# Fitting a minibinder to a thioesterase

An isoleucine in a loop of this actinomycete thioesterase offers a hydrophobic side chain, with backbone groups beside it available for hydrogen bonds. A helical minibinder of 76 residues lies against it.

Target sequence: MLPVRRRVEHSDTDAYGVVHFARYPAMQETALLDNLERLGVGLAVLAEEGLGLIVVEARTRYHAPARYPDELTLEPVVGHLGIARARIDTLIRRTTDGAELASGSLVVALTDRLTGAPRTLSPALHTVLEENRSDVRP

Starting binder: SEEADEKIAKFRAELEELKENPDKYSKKELAAIAQLLLEFLEDNPDNKEGRELYRELMKFLFSLDEEDEEEERRAS

All structures and binding outcomes here are computer predictions, not measurements. Each candidate is compared with the baseline, the best design so far. Mutations are always in the binder, whose second and third helices face the target's Ile83 and its surroundings.

## Ala31Pro and Arg73Gln

Ala31 grazes target Ile83 and Thr120, while Arg73 sits near the like-charged target Arg87. For predicted binding, the pair is neutral, so the baseline stays. Pro31 packs more closely and Gln73 removes the repulsion, but binder Lys27 loses its packing on Ile83, perhaps offsetting this.

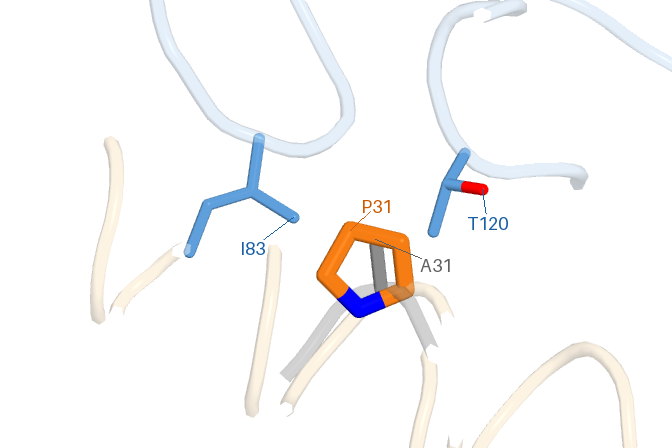
Ala31Pro beside Ile83 and Thr120, with the old side chain gray, the new one orange and target residues blue. Throughout, dashed lines are the polar contacts of just the one model drawn; the text follows the consensus of the predictions, so the two can differ.

## Lys27Met and Met58Phe

Lys27 touches target Ile83 and hydrogen-bonds to the Leu81 backbone. Met58 rests on target Pro118, Arg119 and Thr120. The predicted outcome is no real change, and neither is kept. Met27 adds Gly82 and Phe58 adds Ala84 as target contacts, possibly compensating for the lost hydrogen bond.

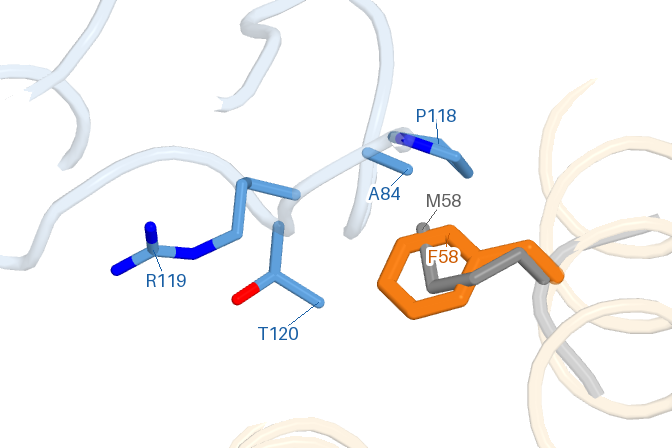
Met58Phe with target Ala84, Pro118, Arg119 and Thr120.

## Glu69Leu and Arg73Tyr

Glu69 contacts target His80 and forms a salt bridge with Arg87, the neighbor of binder Arg73. This candidate is predicted to bind far more weakly and is dropped. Leu69 reaches target Val107 and Tyr73 hydrogen-bonds to target Glu57. Losing the acid at 69 may be the cost, although binder Glu72 now pairs with Arg87.

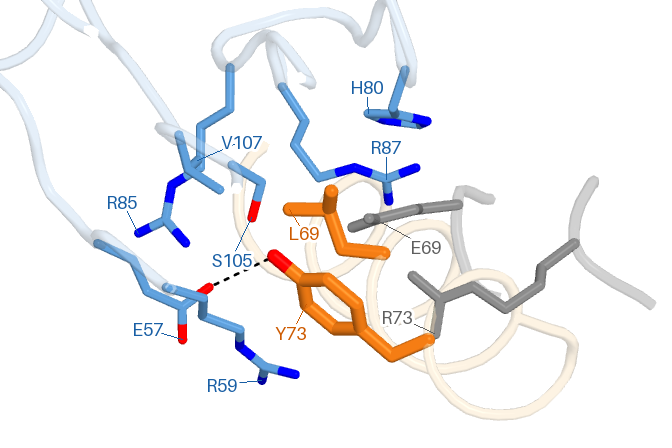
Glu69Leu and Arg73Tyr near target Glu57, Arg59, His80, Arg87 and Val107.

## Leu38Phe and Glu66Gln

Leu38 packs against target Arg119, and Glu66 forms a salt bridge with target Arg85. In this variant the modelled interaction is strengthened, making it the new baseline. Phe38 also reaches target Asp112, while Gln66 has no lasting contact. Binder Gln35 hydrogen-bonds to Arg119, and binder Leu64 meets Ile83. The added contacts plausibly outweigh the lost bridge.

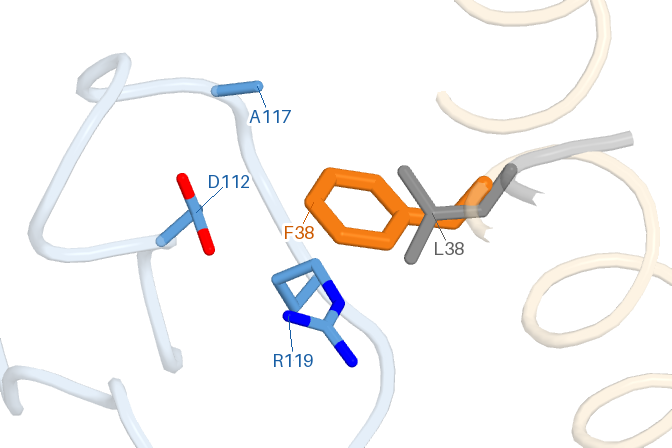
Leu38Phe with target Asp112, Ala117 and Arg119.

## Glu69Phe and Glu72Lys

These glutamates pair with target Arg87 and Arg133, respectively. For predicted binding, the mutations are detrimental and are discarded. Phe69 lies on target His80, Arg85, Ala86 and Val107, and Lys72 touches His80. Packing apparently cannot replace charge pairing on this basic surface.

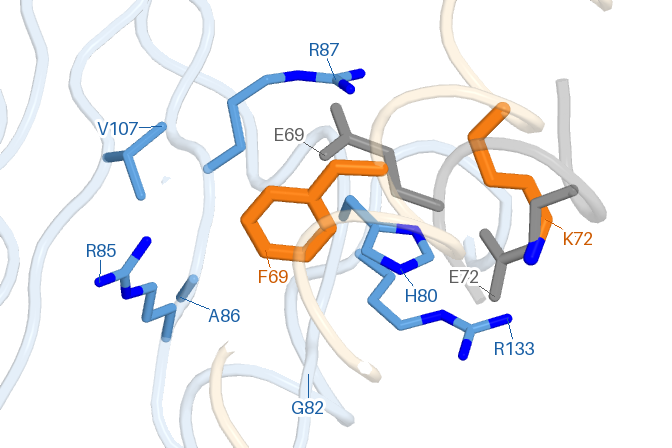
Glu69Phe and Glu72Lys near target His80, Arg87, Val107 and Arg133.

## Ala34Lys and Leu64Ser

Ala34 brushes target Thr120, and Leu64 packs on Ile83. The outcome is a large predicted loss, and the baseline stands. No reliable bound arrangement emerges, so any explanation is tentative: lysine may crowd the interface, or serine may remove hydrophobic support.

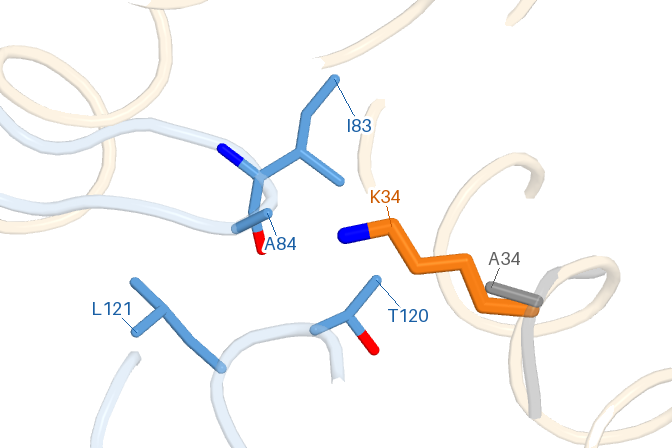
Ala34Lys, overlaid on the baseline's pose, near target Ile83, Ala84, Thr120 and Leu121.

## Leu30Ala and Glu69Asp

Leu30 touches target Ile83, while Glu69 contacts His80 and pairs with Arg87. This binder is expected to bind more strongly and becomes the baseline. Ala30 still reaches Ile83, Asp69 keeps the salt bridge, and binder Asp68 and Glu72 now pack on His80. Shorter side chains may allow a closer fit, though neither mutation can be credited alone.

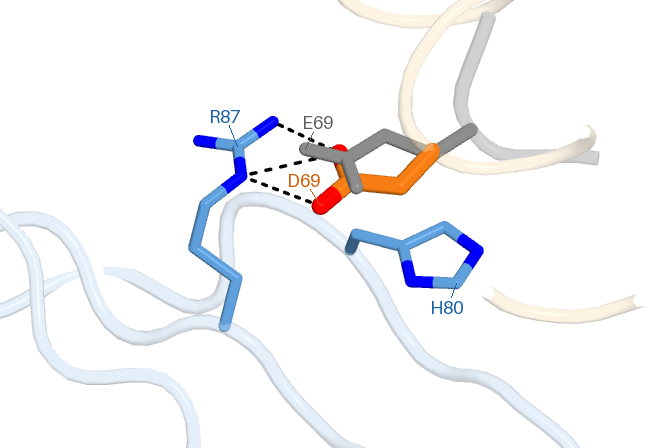
Glu69Asp with target His80 and Arg87.

## Gln35Arg and Leu64Tyr

In this baseline Gln35 has no consistent target contact, and Leu64 lies on Ile83. The modelled interaction is preserved, and the baseline is unchanged. Arg35 reaches target Pro123, while Tyr64 keeps the Ile83 contact, suggesting room for a larger side chain.

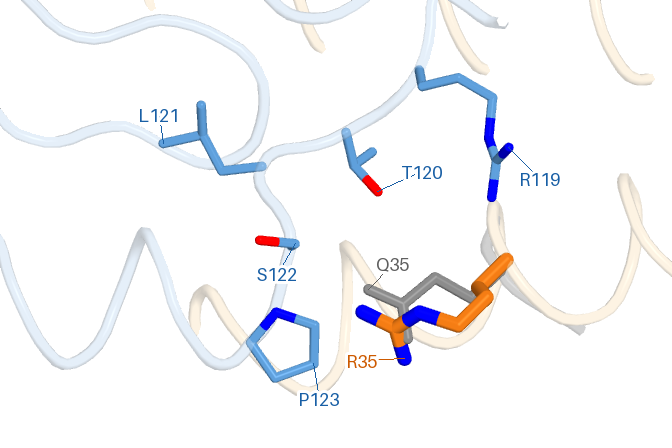
Gln35Arg beside the target stretch from Arg119 to Pro123.

## Lys28Leu and Gln35Arg

Lys28 packs on target His126 and hydrogen-bonds to Thr127, whereas Gln35 is unengaged. For predicted binding, the pair is neutral and is not adopted. Leu28 retains only the His126 packing, and Arg35 skims target Arg119 and Pro123. The hydrogen bond seems dispensable.

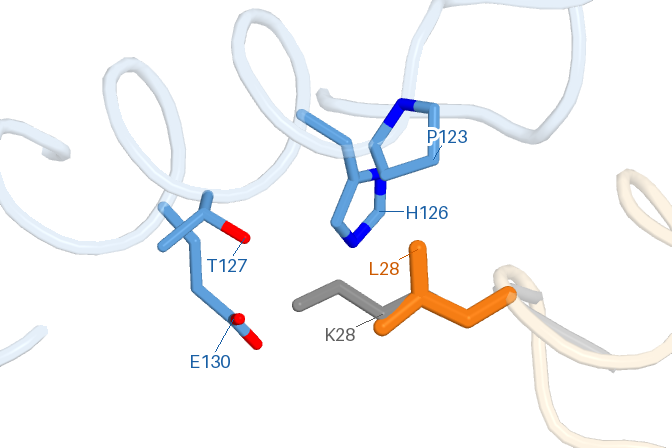
Lys28Leu near target Pro123, His126, Thr127 and Glu130.

## Glu14Gln and Gln35Arg

Neither Glu14, in the first helix, nor Gln35 holds on to the target. The computed outcome is no real change, so the baseline remains. Gln14 also stays unengaged. Arg35 gains target Pro123 while binder Leu64 leaves Ile83, perhaps an even trade.

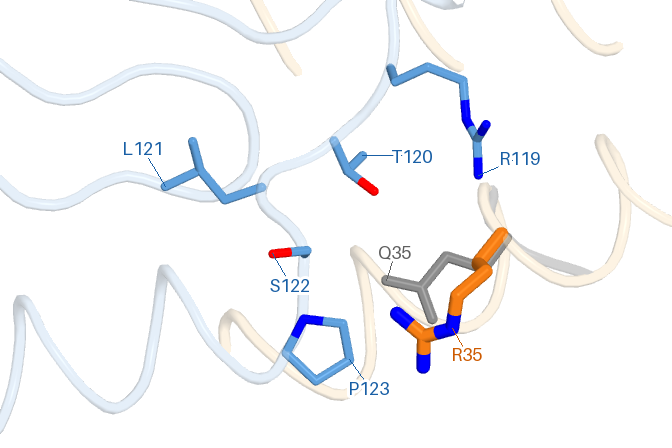
Gln35Arg with target Arg119, Thr120, Leu121, Ser122 and Pro123.

## Ala31Gly and Gln66Glu

Ala31 rests on target Thr120, and Gln66 has no steady partner. This candidate is predicted to match the baseline and is set aside. Gly31 makes a backbone hydrogen bond to Thr120, which may substitute for the methyl group's packing. Glu66 only grazes target Arg85.

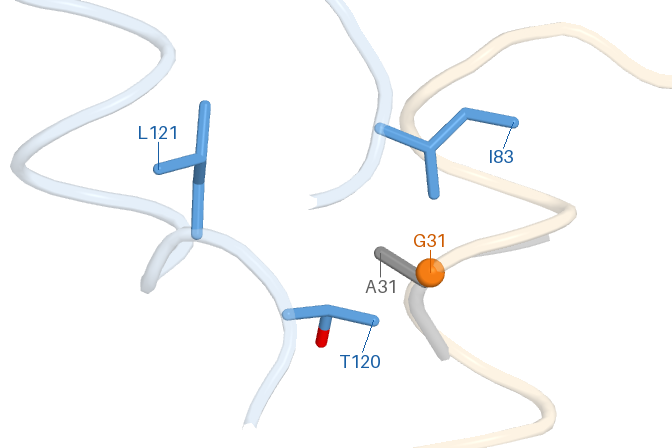
Ala31Gly near target Ile83, Thr120 and Leu121.

## Gln35Ala and Tyr54Asn

Gln35 is unengaged, while Tyr54 hydrogen-bonds to the backbone of target Pro118. In this variant the modelled interaction is greatly weakened, and it is dropped. Ala35 has no steady contact, Asn54 scarcely reaches Pro118 and Arg119, and binder Lys28 loses its target contacts. Asparagine is probably too short to do the tyrosine's job.

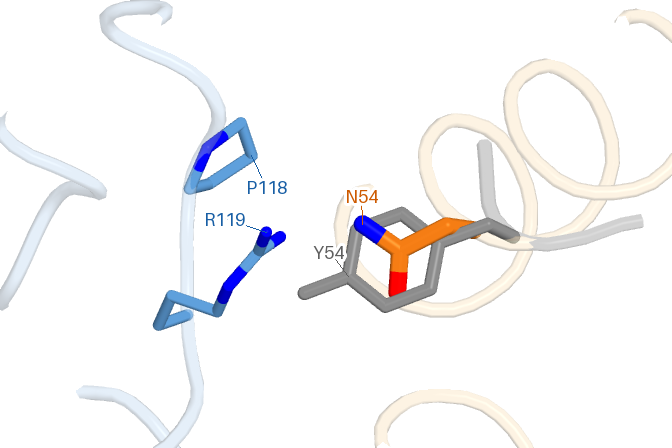
Tyr54Asn with target Pro118 and Arg119.

## Ala31Gly and Gln35Arg

Ala31 packs on target Thr120, and Gln35 lacks a partner. For predicted binding, the combination is neutral, leaving the baseline in place. Gly31 hydrogen-bonds to Thr120 and Arg35 meets Pro123, while binder Leu64 slips off Ile83. Again, small gains and losses appear to cancel.

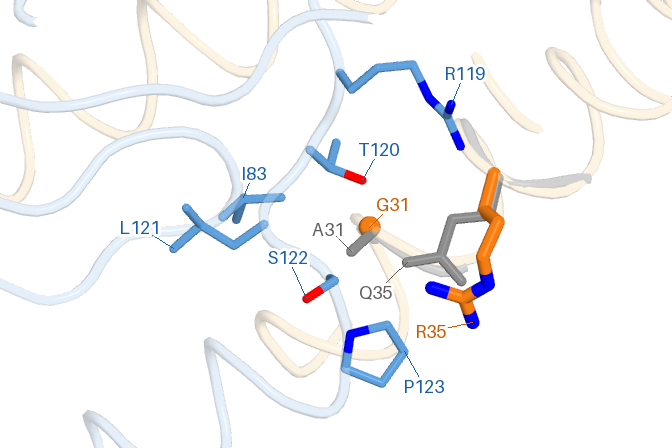
Ala31Gly and Gln35Arg near target Ile83, Thr120 and Pro123.

## Gln35Arg and Gln66Glu

Neither glutamine contacts the target consistently. The expected outcome is no real change, and neither mutation is carried forward. Arg35 brushes target Arg119 and Pro123, and Glu66 restores the Arg85 salt bridge, which therefore seems to matter little.

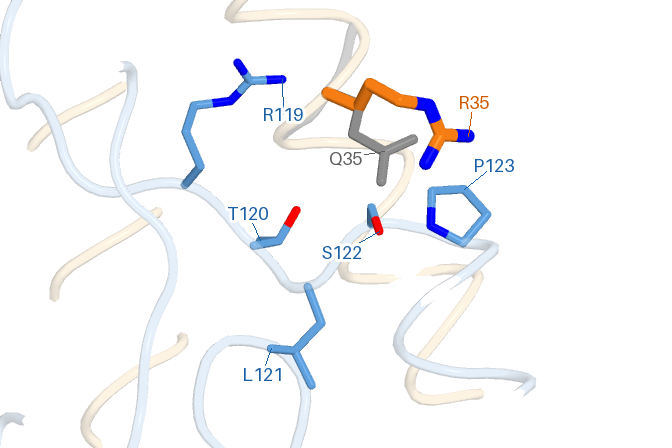
Gln35Arg alongside target Arg119 through Pro123.

## Lys28His and Ala31Leu

Lys28 contacts target His126 and Thr127, and Ala31 contacts Thr120. This binder is predicted to bind much more weakly and is discarded. His28 stays on His126 and hydrogen-bonds to target Glu130. Leu31 sits on Pro123 and His126 instead of Thr120, and binder Leu64 loses Ile83. Since proline and glycine are tolerated at 31, leucine's bulk may be displacing the helix.

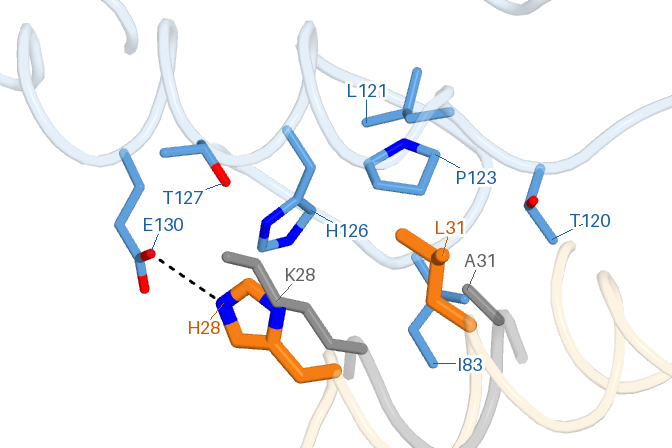
Ala31Leu and Lys28His near target Thr120, Pro123, His126 and Glu130.

## Met58Arg and Asp65Phe

Met58 covers target Pro118 through Thr120, while Asp65 hydrogen-bonds to the backbone of target Ile83, Ala84 and Arg85. The modelled interaction is severely weakened, so the baseline stays. No trustworthy complex is predicted. Phenylalanine's ring cannot replace those hydrogen bonds, and Arg58 would bring positive charge near Arg119; either could be responsible.

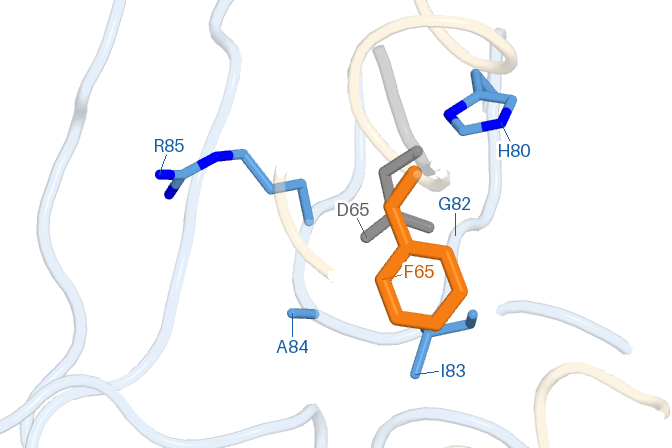
Asp65Phe, overlaid on the baseline's pose, near target His80 and Gly82 through Arg85.

## Phe38Leu and Asp68Glu

Phe38 packs on target Asp112 and Arg119, and Asp68 packs on and hydrogen-bonds to His80. For predicted binding, the pair is neutral and is not kept. Glu68 preserves both interactions, while Leu38 retains only Arg119. The aromatic ring thus looks optional here, despite arriving with an earlier improvement.

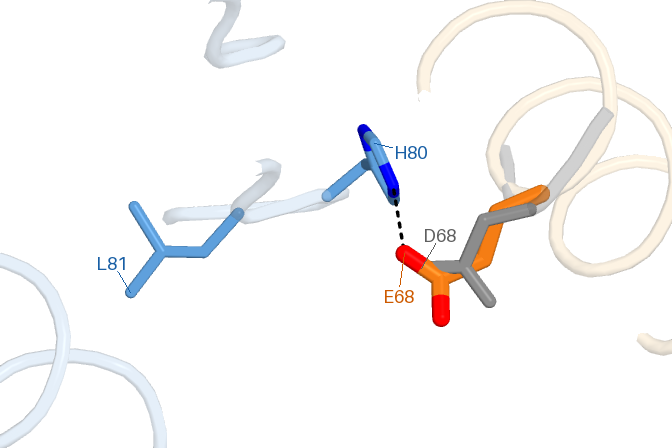
Asp68Glu with target His80 and Leu81.

## What the predictions favor

The best design carries Leu30Ala, Leu38Phe, Glu66Gln and Glu69Asp. Its interface is confidently modelled, and it is predicted to bind more strongly than the start.

Final binder: SEEADEKIAKFRAELEELKENPDKYSKKEAAAIAQLLFEFLEDNPDNKEGRELYRELMKFLFSLDQEDDEEERRAS

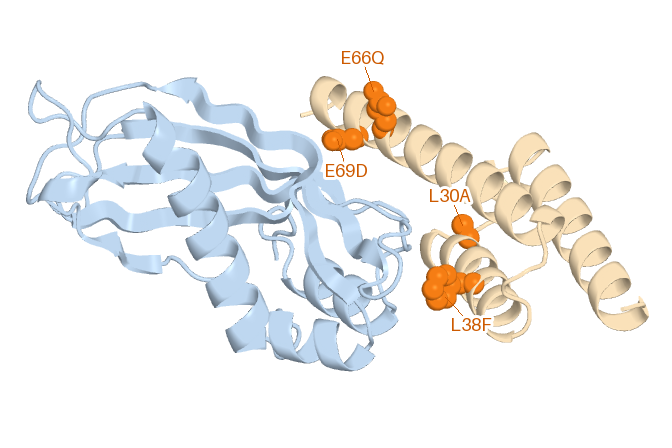
The final complex, with the target pale blue, the binder pale orange and the mutated side chains as orange spheres.

Because the mutations come in pairs, preferences at single positions are inferences. The predictions favor a nonpolar surface around target Ile83, supplied by binder Ala30, Leu61 and Leu64, with Asp65 bonding to that loop's backbone. Along target Pro118 to Thr120, they favor Tyr54 for its hydrogen bond, methionine or phenylalanine at 58, and phenylalanine or leucine at 38. Binder Phe62 spans both loops.

Target His80, Arg87 and Arg133 are best met by acids at binder positions 68, 69 and 72, with aspartate at 69 in the best design. Positions 35 and 66 look permissive.

The changes to avoid are those seen in predicted losses: hydrophobic replacements at 65 or 69, bulk at 31, short polar residues at 54 or 64, and positive charge at 34, 58 or 72.